# Antibody Fv substitutions against a Salmonella enterica periplasmic fimbrial chaperone

Target (residues named without a prefix): MDKTHPWQTKLTLTYQSDGVIFDNPTPFYLVISNAGSKENETASGFKNLLIAPREKVTSPIKGASLGSSPVVGYVDDYGGHRLLVFTCSGNTCKVNEEKTRDAEKKANK

Starting Fv (heavy chain H: and light chain L:, each numbered sequentially): VH: QVQLVQSGSELKKPGASVKVSCKASEYALAGFAINWVKQAPGQGFEWMGWIKTDTGKPTYAQGFTGRFVFSLDTSVSTAYLQISSLKAEDTATYYCANSAALIIVYWGQGTTVTVSS VL: DVVMTQTPPSLPVNPGEPASISCRSSQSLLDSFGDNYLHWYLQKPGQSPQLLIYKASNQVSGVPDRFSGSGSGTDFTLKISWVEAEDVGVYFCSQTLKKPYTFGGGTKLEIK

Backbone model:
Amino acid sequence: MDKTHPWQTKLTLTYQSDGVIFDNPTPFYLVISNAGSKENETASGFKNLLIAPREKVTSPIKGASLGSSPVVGYVDDYGGHRLLVFTCSGNTCKVNEEKTRDAEKKANK
Amino acid sequence: QVQLVQSGSELKKPGASVKVSCKASEYALAGFAINWVKQAPGQGFEWMGWIKTDTGKPTYAQGFTGRFVFSLDTSVSTAYLQISSLKAEDTATYYCANSAALIIVYWGQGTTVTVSS
Amino acid sequence: DVVMTQTPPSLPVNPGEPASISCRSSQSLLDSFGDNYLHWYLQKPGQSPQLLIYKASNQVSGVPDRFSGSGSGTDFTLKISWVEAEDVGVYFCSQTLKKPYTFGGGTKLEIK
Repeated sequence: MDKTHPWQTKLTLTYQSDGVIFDNPTPFYLVISNAGSKENETASGFKNLLIAPREKVTSPIKGASLGSSPVVGYVDDYGGHRLLVFTCSGNTCKVNEEKTRDAEKKANK
Repeated sequence: QVQLVQSGSELKKPGASVKVSCKASEYALAGFAINWVKQAPGQGFEWMGWIKTDTGKPTYAQGFTGRFVFSLDTSVSTAYLQISSLKAEDTATYYCANSAALIIVYWGQGTTVTVSS
Repeated sequence: DVVMTQTPPSLPVNPGEPASISCRSSQSLLDSFGDNYLHWYLQKPGQSPQLLIYKASNQVSGVPDRFSGSGSGTDFTLKISWVEAEDVGVYFCSQTLKKPYTFGGGTKLEIK
């Protein structure tokens, strides 16, 4: 059981004029419990997402509400609440694994 | 859209065996685990356990630790439930269903196994 | 085992009327993170069960807004703000906080 390299790190975000695309390229479901510009913040209008394998869901939240280093919460397969810290380049955001590890250490202190 | 397609209904005699298949139609295997759920005629649902899709390790609920075997064949994206030494009380519809984040998300259509002499 | 008690077992309604289904558990379904591991399904005649609501109140994408879930701990409700003909079938709750996972006995919704 490998909890240290979860497939959820493959999630990408794309900012658009009508919302933010949460793109799940994995063969697994993703449950997104939170999204914000920093840890413990929720972007206005965000609602939990259940994203099917290899699918995308557009959340009607604003990219500006997430900023350049969004923090997304997900629920792992054991019911644990976990974090993903993103780094954006233009309108596309990818998980930053080092910042994610650092944020999770901080949250567990 | 995720689909779990199960094999057709079976009519069996006591003492026989049956193997129910559950194929994920759009990707390898659907989610963290495949659950098996029994529904006897006129009864509610009973969770039989699950098999983890990454390791193939099964977990069985109490009451399903003997004649019931879960398995996977990842080369054809298929989970299996095998029931040996069939008894009349095994007459039921059996569902496979995937799990993600401790949520049972998508269910197969069910396979009815009828055990009669 | 966590016992799930669902009421009513049968629910005849006229089209356009609201409907309410109760699910009660013998143990709290609230975890240490504040999540309730109570889920609602619909099984339409001849079809597989369909997830409607997960973790008490979260609606699955594509499920009509007239379906809503509420409750916490041991007492949960599924509401349909107005019933349509396509809503007929058996509704059931399920808990996934503790193994074995357990299910409510079901509520058959019918159009009068």

Nothing was measured in a lab; every structure and effect here was computed.

## H:tyrosine 27 to tryptophan, H:asparagine 98 to tyrosine, L:aspartate 35 to arginine

H:Tyr27 packed against target Pro27 and Pro53, H:Asn98 grazed Tyr29, and L:Asp35 hydrogen-bonded to His81. The mutant scored far below the parent sequence and had no reliable pose. Arginine cannot accept a hydrogen bond as aspartate does, though either larger aromatic could also have been responsible.

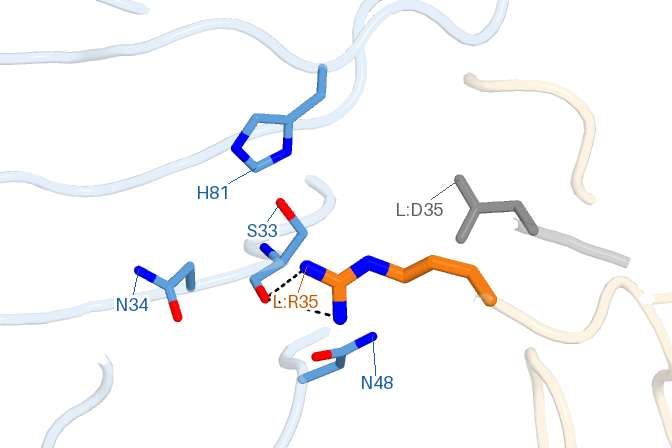
L:aspartate 35 to arginine near Asn48 and His81, with the old side chain gray, the new orange and target residues blue. In every panel, a dashed line is a polar contact in that particular model; the text goes by what most predictions agree on, which may be fewer bonds.

## H:leucine 29 to phenylalanine, H:threonine 53 to isoleucine, H:valine 105 to proline

Of these three, only H:Val105 made steady contact, against Tyr29. The modelled interface was essentially unchanged. Proline, also compact and nonpolar, kept that packing, while the other two stayed off the target. None was carried forward.

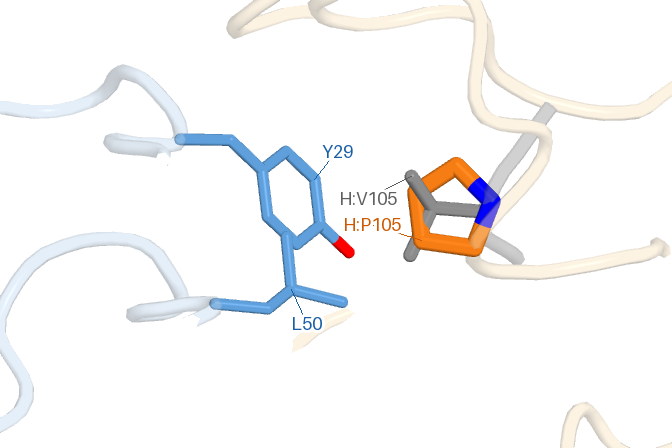
H:valine 105 to proline beside Tyr29 and Leu50.

## H:tyrosine 27 to isoleucine, H:isoleucine 103 to phenylalanine, L:aspartate 35 to proline

H:Tyr27 lay against the two target prolines, H:Ile103 brushed Val31, and L:Asp35 bonded to His81. The modelled interface deteriorated sharply, leaving no dependable pose. Losing the aromatic ring or the hydrogen-bonding carboxylate may have mattered, but both changed together, as in the first mutant.

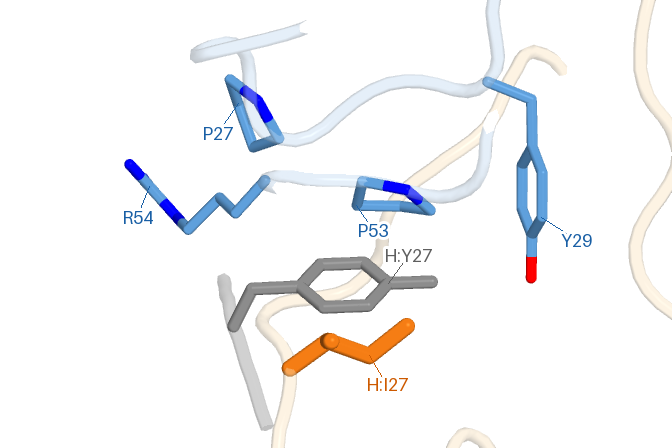
H:tyrosine 27 to isoleucine near Pro27, Pro53 and Arg54.

## H:glycine 31 to arginine, H:valine 105 to arginine, L:tyrosine 54 to methionine

H:Gly31 sat at the edge of Phe28, H:Val105 rested on Tyr29, and framework residue L:Tyr54 packed against Leu50. This combination scored well below the parent sequence, with its placement uncertain. Two long, charged side chains may have fitted poorly where small ones had been, and the ring against Leu50 was gone too.

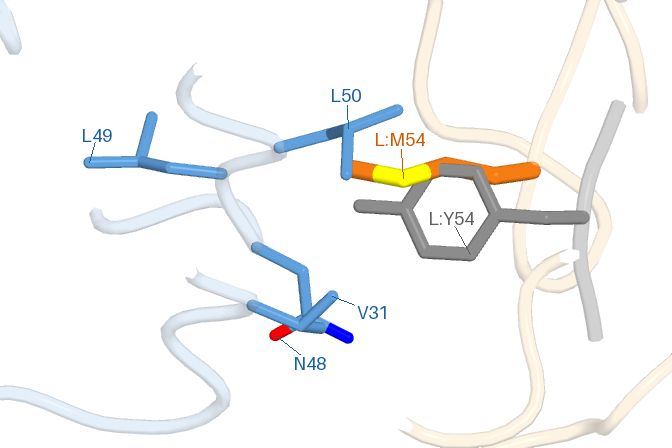
L:tyrosine 54 to methionine near Asn48, Leu49 and Leu50.

## H:leucine 102 to isoleucine, L:phenylalanine 33 to leucine, L:tyrosine 54 to lysine

H:Leu102 covered Asp77, Tyr78 and Gly79, L:Phe33 met His81, and L:Tyr54 met Leu50. The mutant fell far below the parent sequence, and no trustworthy pose emerged. Removing two aromatic faces while moving the branch point at H:102 plausibly disturbed several contact patches at once.

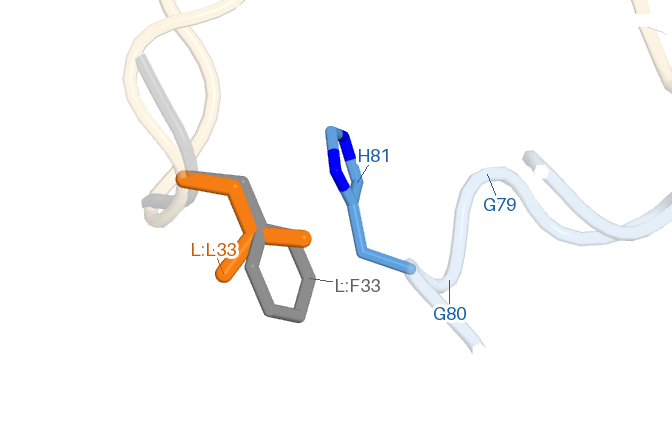
L:phenylalanine 33 to leucine, overlaid on the parent pose, near Gly79, Gly80 and His81.

## H:leucine 29 to phenylalanine, L:tyrosine 37 to aspartate, L:asparagine 58 to valine

H:Leu29 had no steady partner, L:Tyr37 lightly touched Val75 and Gly79, and L:Asn58 packed against Asn48. The modelled interface deteriorated greatly.

L:Asp37 lost contact, L:Val58 stayed on Asn48, H:Phe29 grazed Pro27 and Phe28, and L:Phe33 gained Gly79. These small shifts did not explain the drop. Since H:Phe29 had been tolerated earlier, the light-chain substitutions were likelier causes.

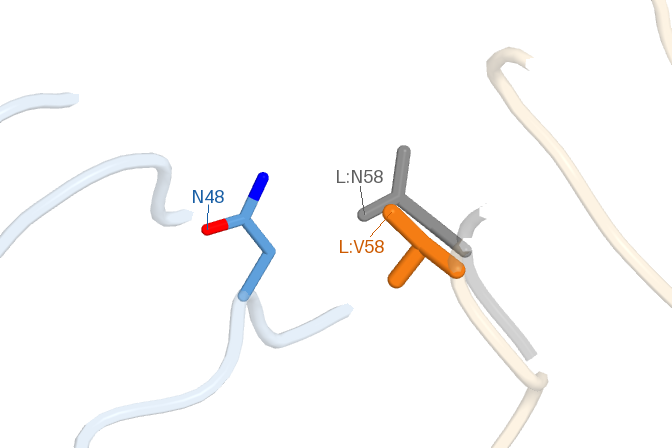
L:asparagine 58 to valine beside Asn48.

## H:leucine 102 to phenylalanine, H:valine 105 to tyrosine, L:phenylalanine 33 to aspartate

The original residues packed against Asp77 through Gly79, Tyr29 and His81, respectively. Replacing them put the mutant far below the parent sequence, without a credible pose. The bulkier CDR-H3 may have been crowded, and aspartate offered His81 no broad face to pack against.

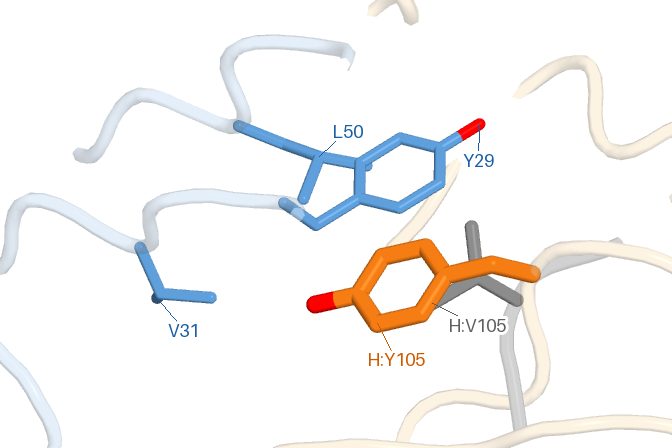
H:valine 105 to tyrosine near Tyr29, Val31 and Leu50.

## H:phenylalanine 32 to proline, L:aspartate 31 to asparagine, L:phenylalanine 33 to tyrosine

H:Phe32 contacted Asp77 and Tyr78, L:Asp31 skimmed Gly79, and L:Phe33 lay against His81. The modelled interface improved, and this mutant became the parent sequence.

L:Tyr33 packed against both Gly80 and His81, and H:Val105 gained Leu50. H:Pro32 kept only Asp77, while L:Asn31 still skimmed Gly79. Tyrosine's extra reach may have helped, as might removing a negative charge near the loop bearing Asp77, but no substitution was tested alone.

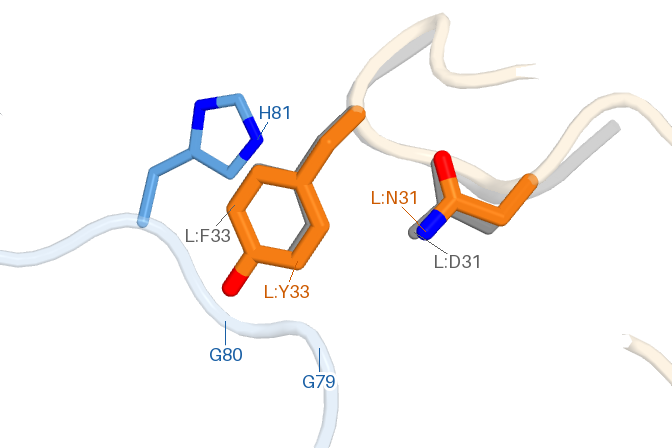
L:phenylalanine 33 to tyrosine and L:aspartate 31 to asparagine near Gly79, Gly80 and His81.

## H:alanine 30 to proline, H:alanine 101 to valine, L:tyrosine 54 to asparagine

H:Ala30 brushed Pro27 and Tyr29, and H:Ala101 nestled against Val31 and Val75. L:Tyr54 now hydrogen-bonded to the backbone of Asn48, Leu49 and Leu50, besides packing on Asn48 and Leu50. The mutant scored far below its parent, with no reliable pose. Valine may have overfilled the alanine's space, asparagine probably lacked tyrosine's reach, and proline removed a backbone NH.

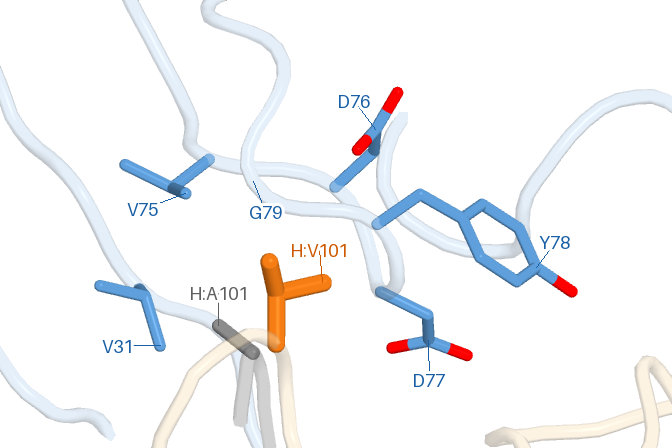
H:alanine 101 to valine near Val31, Val75 and Asp77.

## H:alanine 28 to glycine, H:leucine 29 to phenylalanine, H:isoleucine 34 to methionine

None of these CDR-H1 residues touched the target steadily. The mutant scored above the parent sequence and replaced it.

Only H:Phe29 reached the target, faintly, at Pro27 and Phe28. However, neighboring H:Ala30 gained a backbone-to-backbone hydrogen bond with Tyr29 and packed against Tyr29 and Pro53, while H:Tyr27 left Pro27. The loop apparently resettled, perhaps helped by glycine's flexibility. H:Phe29 had appeared twice before without a gain, so it could not be credited alone.

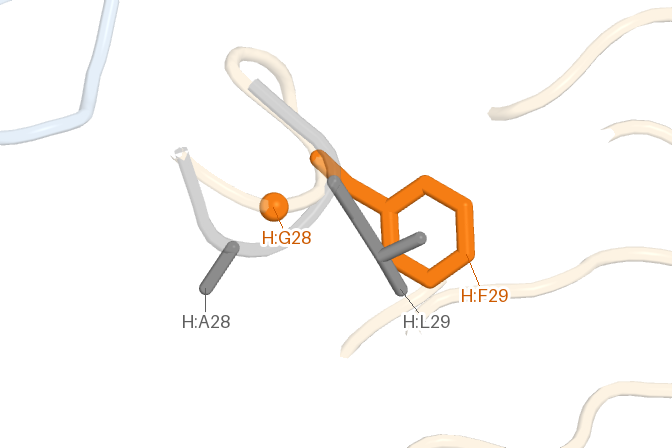
H:leucine 29 to phenylalanine and H:alanine 28 to glycine, with no target residue close enough to draw.

## H:alanine 100 to serine, H:valine 105 to alanine, H:tyrosine 106 to serine

All three original residues packed around Tyr29. With them replaced, the modelled interface deteriorated.

H:Ser100 kept its packing and added a hydrogen bond to the Tyr29 backbone, and H:Ala105 stayed in contact, but H:Ser106 hardly reached. H:Val2 lost Tyr29 and H:Ala30 lost Pro53. The new bond seemingly could not offset thinner nonpolar cover around the target's ring.

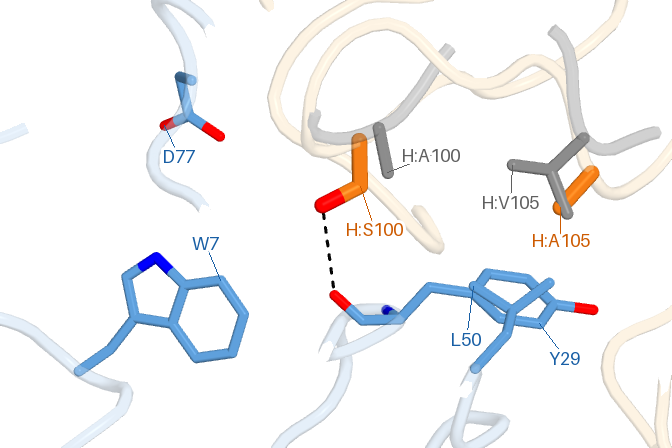
H:alanine 100 to serine and H:valine 105 to alanine near Tyr29 and Leu50.

## H:tyrosine 27 to arginine, H:alanine 30 to methionine, H:aspartate 54 to asparagine

H:Tyr27 packed against Pro53 and Arg54, H:Ala30 held Tyr29 and Pro53, and H:Asp54 grazed Met1. This mutant came in below the parent sequence.

H:Arg27 retained only Arg54, pairing like charges. H:Met30 kept the backbone bond and Pro53 but lost its packing on Tyr29. H:Asn54 made no steady contact, and H:Leu102 gained Asp77. A poorer CDR-H1 fit was the likeliest explanation.

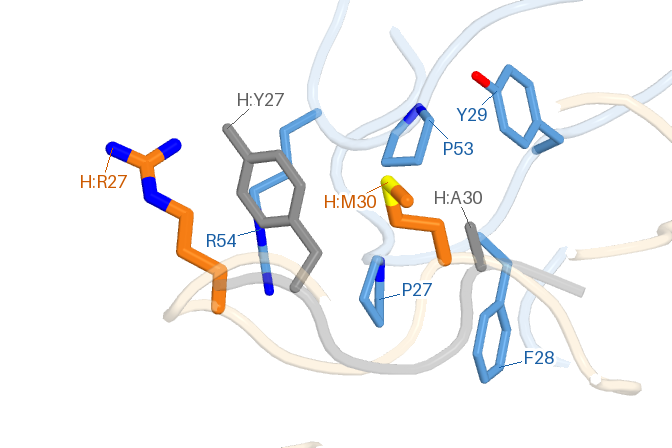
H:alanine 30 to methionine and H:tyrosine 27 to arginine near Tyr29, Pro53 and Arg54.

## H:methionine 34 to isoleucine, L:tyrosine 37 to leucine, L:alanine 56 to glycine

Only L:Tyr37 reached the target, lightly, at Val75 and Gly79. The mutant scored level with the parent sequence, which was kept.

None of the new residues made steady contact. L:Tyr33 gained Gly79 and L:Tyr54 gained a hydrogen bond to Asn48, while H:Ala30 lost Pro53 and H:Tyr106 lost Tyr29. These shifts may have cancelled out, and neither H:Met34 nor L:Tyr37 appeared essential.

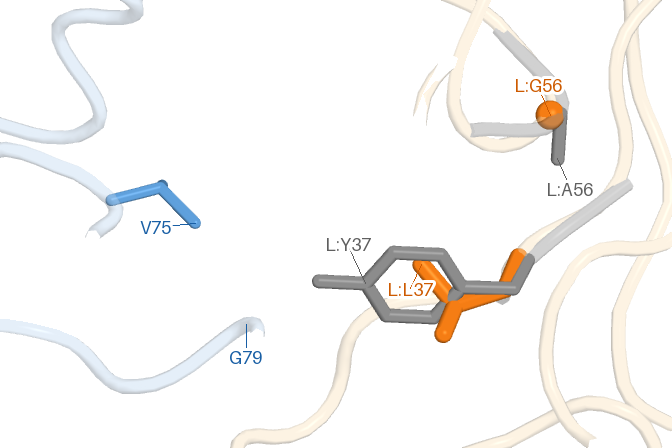
L:tyrosine 37 to leucine and L:alanine 56 to glycine, with Val75 and Gly79.

## H:lysine 52 to glutamate, H:tyrosine 106 to tryptophan, L:tyrosine 37 to phenylalanine

H:Lys52 brushed Tyr78, H:Tyr106 packed against Tyr29, and L:Tyr37 skimmed Val75 and Gly79. A large deterioration of the modelled interface followed.

H:Glu52 lost contact, H:Trp106 only grazed Tyr29, and L:Phe37 kept just a light touch on Gly79. Such modest losses hardly explained the drop, though glutamate may have been repelled by Asp77.

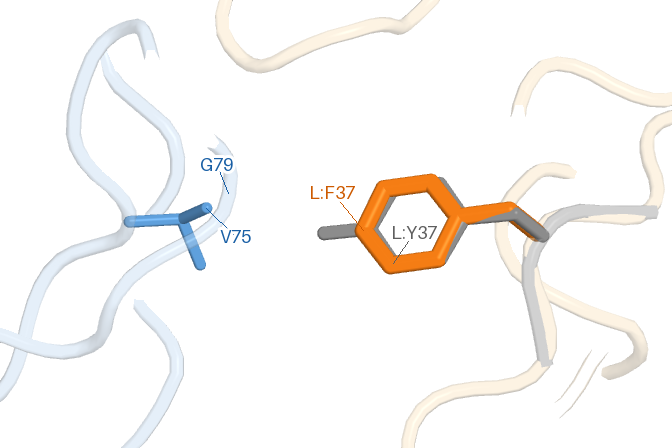
L:tyrosine 37 to phenylalanine near Val75 and Gly79.

## H:tyrosine 27 to glycine, H:alanine 100 to glycine, L:tyrosine 37 to histidine

H:Tyr27 rested on Pro53 and Arg54, H:Ala100 on Tyr29, and L:Tyr37 lightly on Val75 and Gly79. The result scored far below the parent sequence.

H:Gly27 scarcely reached Pro27 and Arg54, H:Gly100 traded packing for a backbone hydrogen bond to Tyr29, and L:His37 lost contact. H:Tyr106 gained Pro53, but H:Val2 lost Tyr29 and H:Ala30 lost both packing partners. Stripping out side chains probably loosened the whole patch.

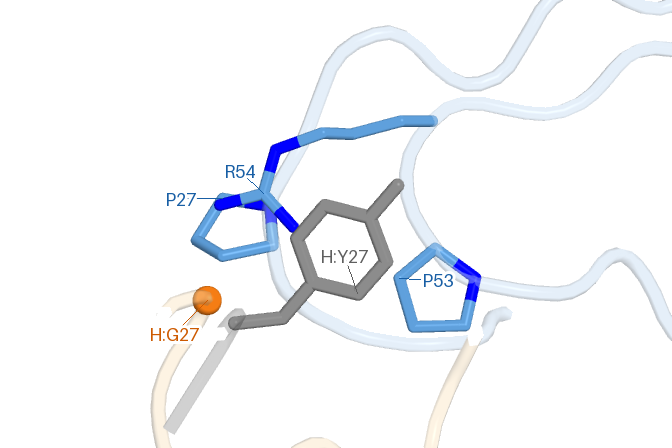
H:tyrosine 27 to glycine near Pro27, Pro53 and Arg54.

## H:lysine 52 to arginine, H:aspartate 54 to glycine, L:tyrosine 37 to arginine

Each original contact was marginal: H:Lys52 with Tyr78, H:Asp54 with Met1, and L:Tyr37 with Val75 and Gly79. The modelled interface held steady, and the parent sequence stayed.

H:Arg52 brushed Asp77 and Tyr78, H:Gly54 made no steady contact, and L:Arg37 grazed Val75. These positions seemed peripheral, and unlike glutamate, arginine preserved the positive charge at H:52.

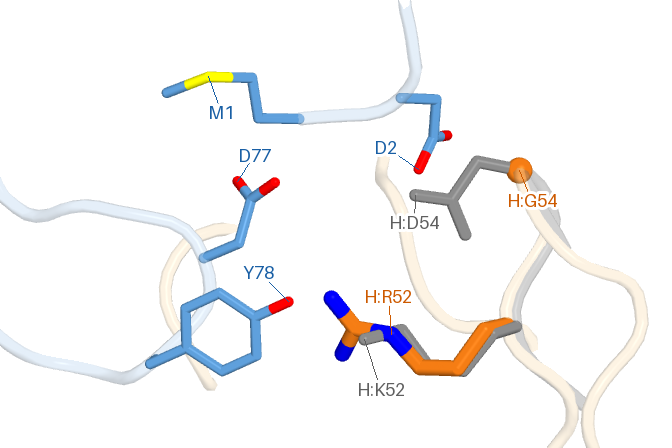
H:lysine 52 to arginine and H:aspartate 54 to glycine near Met1, Asp77 and Tyr78.

## The best design and what the predictions favored

The best design came from the tenth mutant: VH: QVQLVQSGSELKKPGASVKVSCKASEYGFAGPAMNWVKQAPGQGFEWMGWIKTDTGKPTYAQGFTGRFVFSLDTSVSTAYLQISSLKAEDTATYYCANSAALIIVYWGQGTTVTVSS VL: DVVMTQTPPSLPVNPGEPASISCRSSQSLLNSYGDNYLHWYLQKPGQSPQLLIYKASNQVSGVPDRFSGSGSGTDFTLKISWVEAEDVGVYFCSQTLKKPYTFGGGTKLEIK

It carried H:Gly28, H:Phe29, H:Pro32, H:Met34, L:Asn31 and L:Tyr33, and scored far above the starting Fv, with a confidently predicted interface.

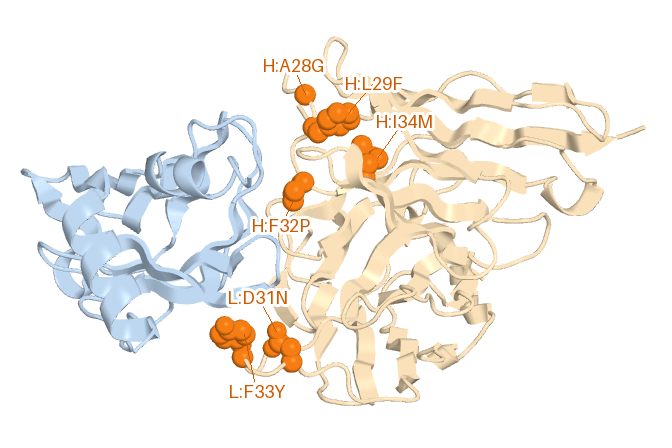
The final complex, with the target pale blue, the binder pale orange and substituted side chains as orange spheres.

The predictions favored largely nonpolar cover around target Tyr29 and Pro53, supplied by H:Val2, H:Tyr27, H:Ala30, H:Ala100, H:Val105 and H:Tyr106, with a backbone hydrogen bond from H:Ala30. Small H:Ala101 suited Val31 and Val75, while H:Leu102 and H:Pro32 covered Asp77 through Gly79. On the light chain, they favored an aromatic at L:33 and aspartate at L:35 beside His81, plus tyrosine at L:54 to pack on Leu50 and bond to the nearby backbone.

Because substitutions came in threes, the cautions remain inferences. Every mutant that replaced H:Tyr27, L:Asp35 or L:Tyr54 scored below its parent. So did those with extra bulk at H:101, H:102 or H:105, less nonpolar cover on Tyr29, or a new acidic residue at H:52, L:33 or L:37.